Minibinder edits against a type-5 uracil-DNA glycosylase

The starting design is a helical minibinder of 91 residues, modelled against the type-5 uracil-DNA glycosylase of Alphaproteobacteria. All structures and binding outcomes here come from computer prediction, and none has been measured.

Target: MVPVNEIAEPKTDCALCERLVAFRHENAAAHPDWFNGAVPSFGPDTARLLIVGLAPGLKGANRTGRPFWGDFAGDLLYPTLLKTGLAQGEHDVLRPEALNLVDCMITNAVRCVPPQNKPTGSEIKCCRQFLEGRKAALPNLRALLAIGRVAHDSILTSFAVKKRDYPFAHGARHELPGGLLLFDTFHCSRLNTNTGRLTPEMFEQVVADAAASLRD

Starting design: DDNESLRLLIEVFGGDPEFAPLIKAAKKMTKKEQKKLLRLLGKGGKKAQKKAQKLVEKNLKDVPKKDWKKILKKAIKKMKKALDKEKFLTQ

Predicted complex (target, then binder):
């Protein structure tokens, strides 16, 4: 049962992080037709896999209102979800209704776009209440996929475990309290991809492993 | 905008004067050479450092080999730190 005081999604006009609110207002003034809000999670409430990213990108989820939608990282993530059976339809940024998630939900550690894609530690801590609420509102949850170290660390904090017992590494698989699995991948950022630190094949393998864990 | 590799190199190294020769060399490179440099610095290790040194020496000739060795060793270390911490992550 989800406690009455645990809220899974911020209000679109969330005002908790002063720096992020100010940045959102600047972006809304410059681009009034963009979403410019706290980005809600995307996927069914019946999901068994929760995918956790870092934060909305300025021209990505901050513009489109959907996690990873319209940015570089999403151009790897969404086709991978289609390949592994975690999504159905077509990845066409101009037609968001053409894609539905299957058995997974996507959220972010920080729901509002941060300047330079760098949330502060206090912003991550503040926004973790929504990660905690989102987890609590998924009664069928069996696994989490951390896209990057920030997401990994925030997930671990939300489980009240010692981070040193769950070292982040690409392809790591951890067993969390409650029998839940945690899978780690390097973030599908421009830097990771362009240096070759993360290849599409490496990313696909981790997602496939997470998907397979749901099917047993 | 469409020169992703040079932009990333400037983002990682452009704020630190010790890497000014690296940026100057990178600006003289072709797009293919800039991508190669970025990947070598990301890969790291002795072989990648030697390949990166040949590439920068080809494109900027007024820096001694000894200075390049030192600069590139530090650049590889900085790139590894940026990749491991995802550059924009808080602690």
């Amino acid at each position: 049962m989800v406690p009455v005081n645990e809220i899974a999604e911020p209000k679109t006009d969330c005002a908790l992080c002063e720096r992020l609110v100010a940045f959102r207002h600047e972006n809304a003034a410059a681009h009034p037709d963009w979403f410019n809000g706290a980005v809600p999670s995307f996927g069914p409430d019946t999901a068994r896999l929760l995918i956790v990213g870092l934060a909305p990108g300025l021209k990505g989820a901050n513009r489109t209102g959907r996690p990873f939608w319209g940015d570089f990282a999403g151009d790897l993530l969404y086709p991978t979800l289609l390949k592994t059976g975690l999504a159905q339809g077509e990845h066409d940024v101009l037609r968001p209704e053409a894609l539905n998630l299957v058995d997974c939900m996507i959220t972010n550690a920080v729901r509002c776009v941060p300047p330079q894609n760098k949330p502060t530690g206090s912003e991550i801590k503040c926004c973790r209440q929504f990660l905690e609420g989102r987890k609590a509102a998924l009664p069928n949850l069996r696994a989490l996929l951390a896209i990057g170290r920030v997401a990994h660390d925030s997930i671990l904090t939300s489980f009240a475990v010692k981070k040193r017992d769950y070292p982040f590494a690409h392809g790591a698989r951890h067993e969390l309290p409650g029998g839940l699995l945690l899978f780690d991948t390097f973030h599908c950022s421009r830097l990771n991809t362009n240096t070759g630190r993360l290849t599409p094949e490496m990313f696909e393998q981790v997602v496939a492993d997470a998907a397979a864990s749901l099917r047993d | 905008d469409d020169n992703e590799s040079l932009r990333l190199l400037i983002e990682v190294f452009g704020g630190d004067p010790e890497f000014a020769p690296l940026i100057k060399a990178a600006k003289k490179m072709t797009k293919k050479e800039q991508k190669k440099l970025l990947r070598l610095l990301g890969k790291g290790g002795k072989k990648a450092q030697k390949k990166a040194q040949k590439l920068v020496e080809k494109n900027l000739k007024d820096v001694p080999k000894k200075d390049w060795k030192k600069i590139l060793k530090k650049a590889i270390k900085k790139m590894k730190k940026a990749l491991d911490k995802e550059k924009f992550l808080t602690q």

Binder helices 1, 3 and 5 gather around the target helix that runs from Arg190 to Thr195. The binder's Leu8, Val12, Leu38, Met79 and Leu83 supply nonpolar contacts, while its Glu4 and Asp84 form salt bridges with target Arg190 and Arg197. Its C-terminal tail reaches target Gly148, Arg149 and Leu54.

Each round edits the parent, the best design so far. Edits always refer to the binder.

1. R39L with D84L is expected to hurt binding. In helix 3, Leu39 rests on target Thr195 as the arginine does. In helix 5, Leu84 gives up the salt bridge to target Arg197 and only grazes it and Arg149. A nonpolar group may suit these arginines poorly, though either edit could be responsible.

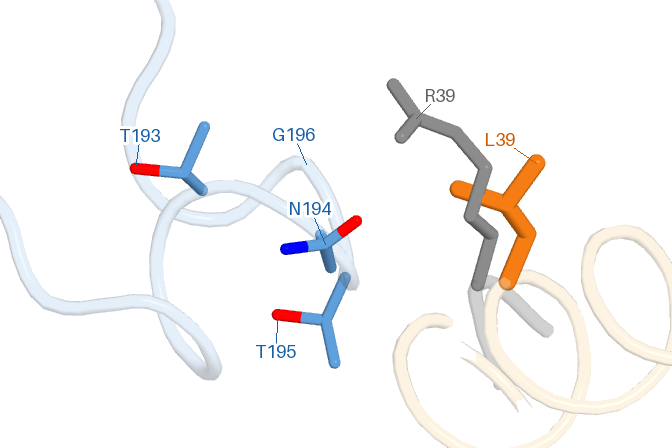
R39L near target Asn194 and Thr195, with the old side chain gray, the new one orange and target residues blue. The close-ups each come from a single predicted structure, whose polar contacts are dashed; some don't hold up in repeat predictions, and the text doesn't count them.

2. L83F leaves predicted binding about the same, and the parent stays. The ring keeps helix 5 against target Leu191, Thr195 and Arg197, but the Asn192 contact and the backbone hydrogen bond to Arg197 go, as does binder Asp84's salt bridge. The site seems to accept a larger hydrophobic group without rewarding it.

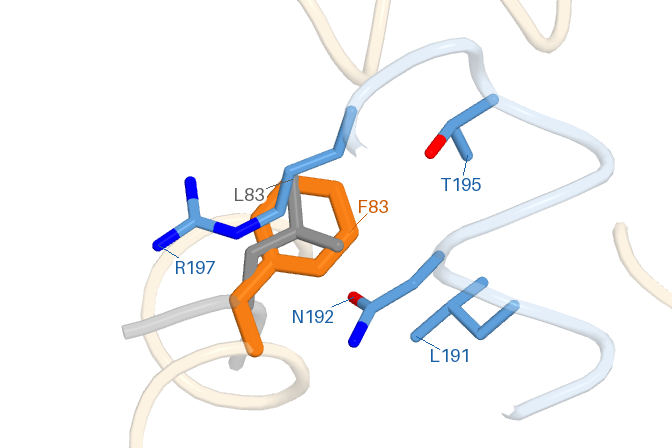
L83F beside target Leu191, Asn192, Thr195 and Arg197.

3. With L8W and L38M, the design is expected to be a far weaker binder. In the parent, these leucines of helices 1 and 3 lie against target Arg190, Asn194 and Thr195. The variant cannot be placed reliably, so its contacts are unknown. Tryptophan may be too bulky here, but the edits are not separated.

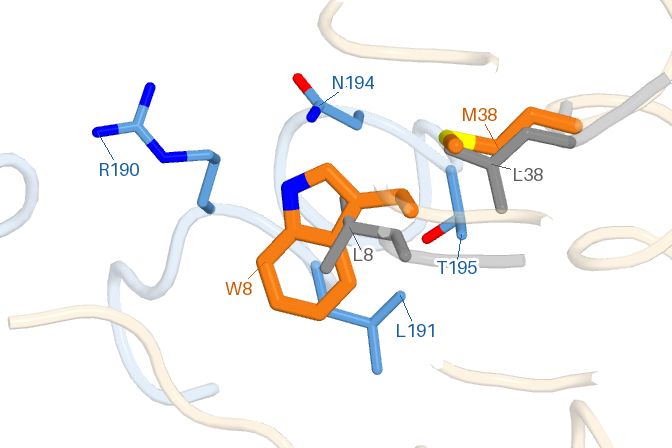
L8W and L38M with target Arg190, Leu191, Asn194 and Thr195.

4. L38M with L89N is predicted to be harmless, and is not kept. Met38 holds target Asn194 but lets go of Thr195. In the tail, Asn89 leaves target Leu54 and hydrogen-bonds to His187 and Ser189, while binder Thr90 finds new contacts. Methionine's acceptance here points suspicion at the tryptophan in round 3.

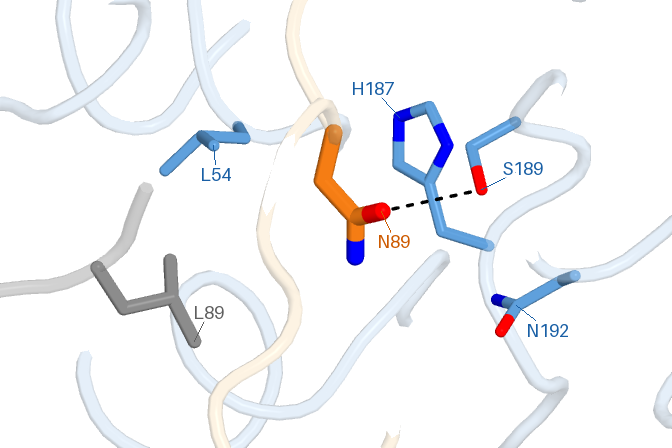
L89N near target Leu54, His187 and Ser189, with the old binder overlaid on the new pose.

5. F88E is predicted to be very harmful. Neither side chain at this tail position has a lasting contact with the target, although binder Glu86 stops resting on target Arg149. The contacts hardly explain so large an effect; the ring may help shape the tail.

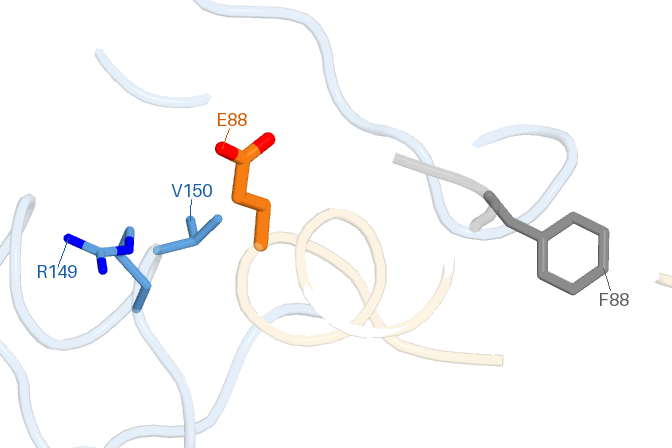
F88E near target Arg149 and Val150, with the old binder superimposed on the new pose.

6. K87E is expected to help, and the variant becomes the parent. Lys87, in the tail, has no consistent partner, whereas Glu87 brushes target Lys118 and Leu191. With so light a contact, the likely benefit is electrostatic, as a negative charge replaces a positive one near a target lysine.

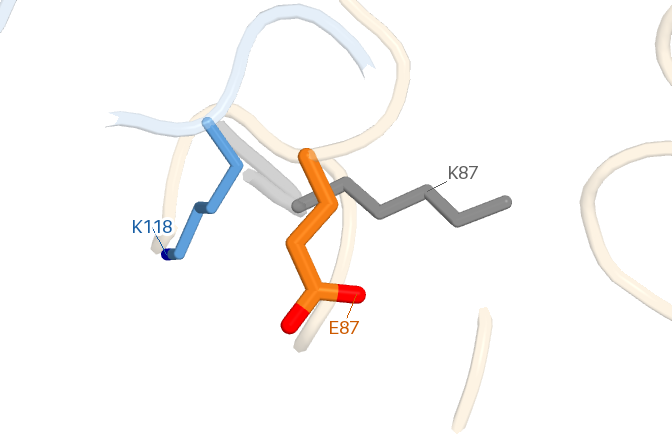
K87E beside target Lys118.

7. The pair L8A and L89D is expected to hurt badly. In the new parent, Leu8 covers target Arg190, Leu191 and Asn194, and Leu89 meets Leu54, His187 and Ser189. Ala8 scarcely reaches Asn194, and Asp89 just skims Lys118 and Val150. The binder shifts, and its Glu86 loses its hydrogen bond to the target's Arg149 backbone. Lost packing at either position could be the cause.

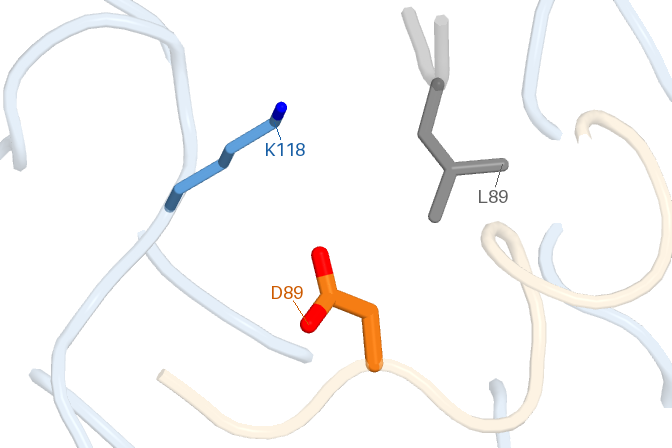
L89D near target Lys118, with the old binder overlaid on the new pose.

8. D84E with K85V, both in helix 5, gives what is expected to be a weaker binder. Asp84 has a backbone hydrogen bond to target Arg149 as well as its salt bridge to Arg197, and the longer Glu84 keeps neither. Val85 drops a faint contact with target Lys118, and binder Glu86 loses hold of Arg149 and Val150. Keeping the charge evidently does not guarantee keeping the geometry.

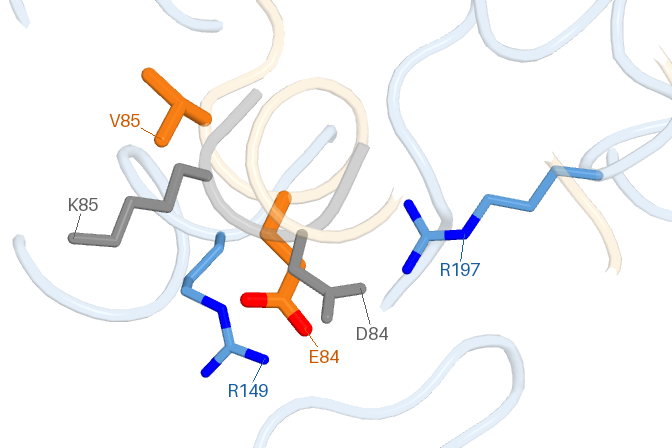
D84E and K85V with target Arg149 and Arg197.

9. R39K and G42A, in helix 3, are together predicted to be harmful. Lys39 still lies on target Thr195, and Ala42 presses on it where glycine hardly reaches. Elsewhere, binder Leu83 loses target Asn192, and binder Glu86 trades its hydrogen bond to the Val150 backbone for one to His187. The added methyl may nudge the binder out of position, though the lysine could also matter.

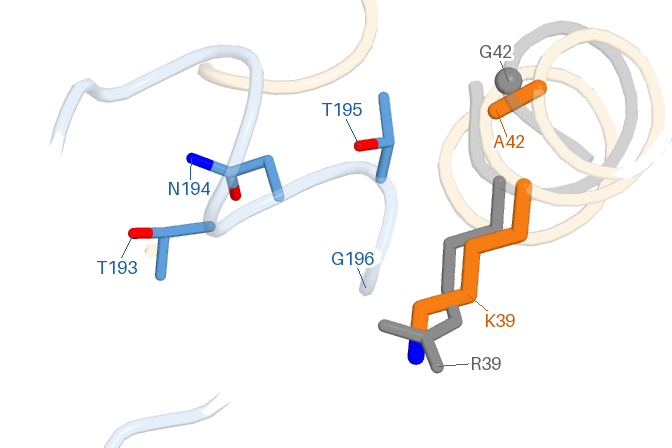
R39K and G42A near target Asn194, Thr195 and Gly196.

10. Q91T, at the tip of the tail, is expected neither to help nor to hurt. Threonine sits against target Asp71 as glutamine does and adds a backbone hydrogen bond to Arg190. That brings no clear gain, and the parent stays.

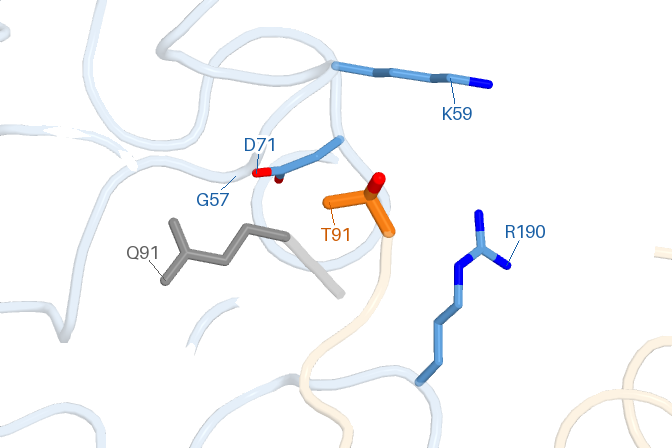
Q91T near target Asp71 and Arg190, with the old binder superimposed on the new pose.

11. Combining L89F with Q91T is predicted to be helpful, and both edits pass into the parent. Phe89 leaves target Leu54, keeps His187 and Ser189, adds Leu191 and Asn192, and makes a backbone hydrogen bond to Asn117. Thr91 hydrogen-bonds to target Asp71 and touches Ala73. Since Q91T alone is neutral, the broad aromatic ring probably drives the gain, perhaps aided by the threonine.

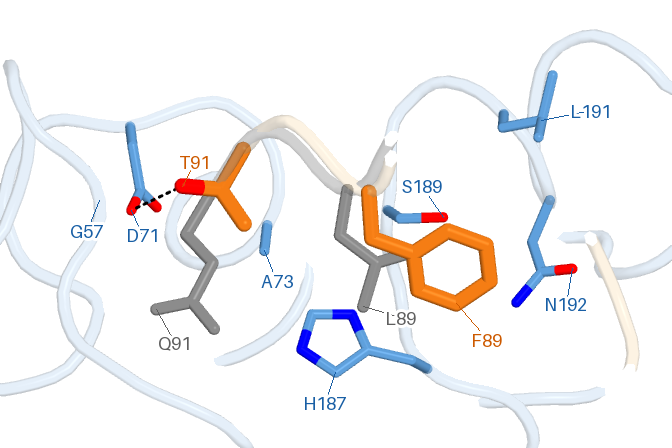
L89F and Q91T with target Asp71, Ala73, His187, Ser189, Leu191 and Asn192.

12. L38D is expected to make a much weaker binder. Leucine lies snugly on target Asn194 and Thr195, which aspartate only grazes. Helix 1 loosens too, with binder Glu4 losing target Asn194 and binder Val12 losing Leu191. Given that methionine is tolerated, the position appears to need a sizeable nonpolar side chain, even against polar partners.

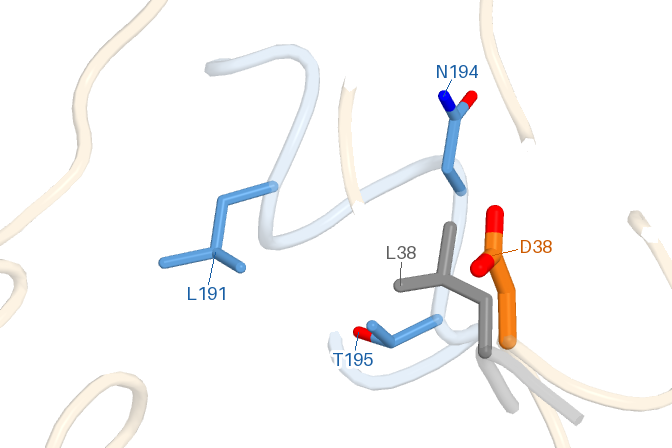
L38D beside target Leu191, Asn194 and Thr195.

13. E4N with I76F is expected to hurt. In helix 1, Glu4 has a salt bridge to target Arg190 and a hydrogen bond to Asn194, and the shorter, neutral Asn4 makes neither. Binder Val12, Leu83 and Glu86 also lose contacts. Position 76, in helix 5, stays clear of the target with either side chain, making the lost glutamate the likelier cause.

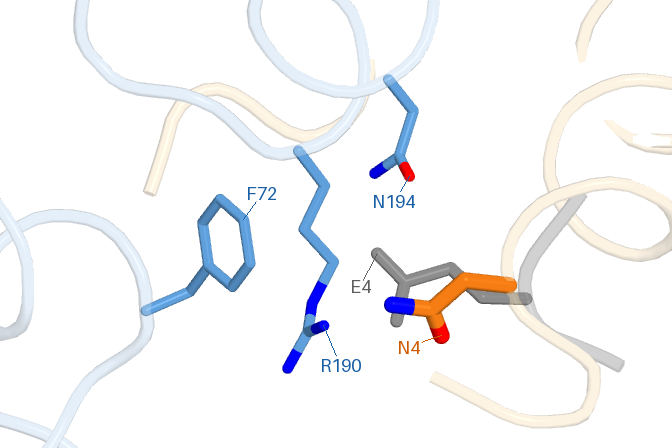
E4N near target Phe72, Arg190 and Asn194.

14. L22I is predicted to be harmless and is not carried forward. This helix 2 position has no stable target contact before or after, so exchanging similar hydrophobic groups plausibly matters little.

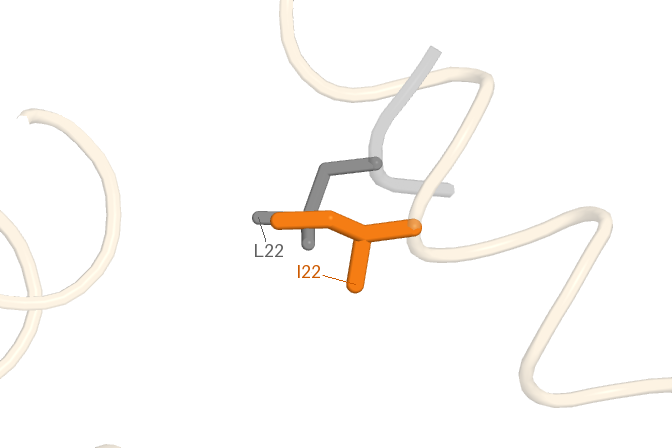
L22I, with no target residue close enough to draw.

15. D84N with E86A is expected to bind about as well as the parent, which stays. Asn84 only skims target Arg197, and Ala86 moves from Gly148, Arg149 and Val150 to Ser189 and Leu191. As the binder shifts, its Glu87 takes over the Gly148 contact and the hydrogen bond to the Arg149 backbone. That replacement may offset the losses.

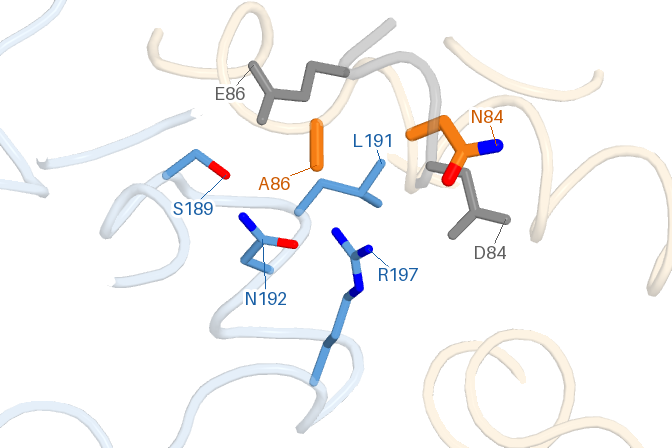
D84N and E86A near target Ser189, Leu191 and Arg197, with the old binder overlaid on the new pose.

16. S5P with I76F is expected to yield a stronger binder, and becomes the parent. In helix 1, Pro5 lightly touches target Asn194, where serine has no regular contact. Phe76 again stays off the target, and binder Leu83 loses Asn192. These contacts do not explain the gain. Proline may steady the start of its helix, or the ring may improve the binder's own packing.

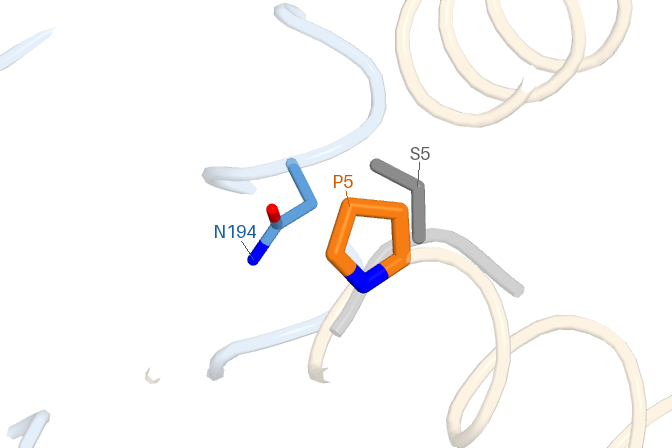
S5P beside target Asn194.

The best design overall is this last parent, carrying S5P, I76F, K87E, L89F and Q91T. It is predicted to bind far better than the starting design, with a confidently modelled interface.

Final design: DDNEPLRLLIEVFGGDPEFAPLIKAAKKMTKKEQKKLLRLLGKGGKKAQKKAQKLVEKNLKDVPKKDWKKILKKAFKKMKKALDKEEFFTT

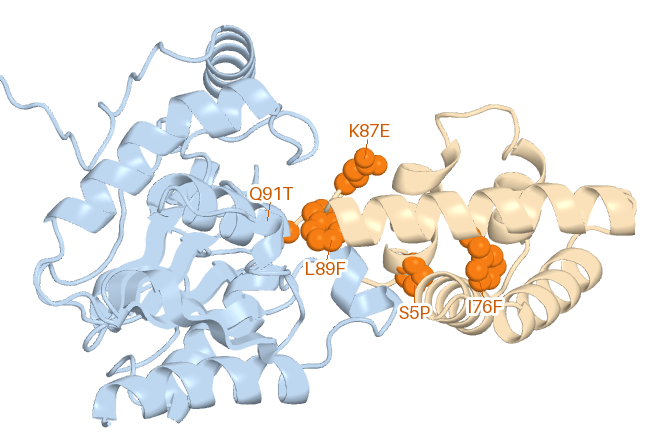
The final complex, with the target pale blue, the binder pale orange and side chains that differ from the start as orange spheres.

The predictions favor a binder that surrounds the target's Arg190 to Thr195 helix with nonpolar side chains, here Leu8, Val12, Leu38, Met79 and Leu83. Methionine is tolerated at binder position 38 and phenylalanine at 83. Acidic groups suit the target's basic residues, with Glu4 at Arg190, Glu87 at Lys118 and Asp84 at Arg197, although that last salt bridge can be lost without clear cost. The tail does best with a glutamate reaching the target's Arg149 backbone, an aromatic Phe89 against His187, Ser189, Leu191 and Asn192, and Thr91 beside Asp71.

The clearest things to avoid, on these predictions, are aspartate at binder position 38 and glutamate in place of Phe88. Evidence from paired edits also argues against greatly enlarging or shrinking Leu8, removing the charge of Glu4, putting aspartate at 89, or altering Arg39 and Gly42 beside target Thr195.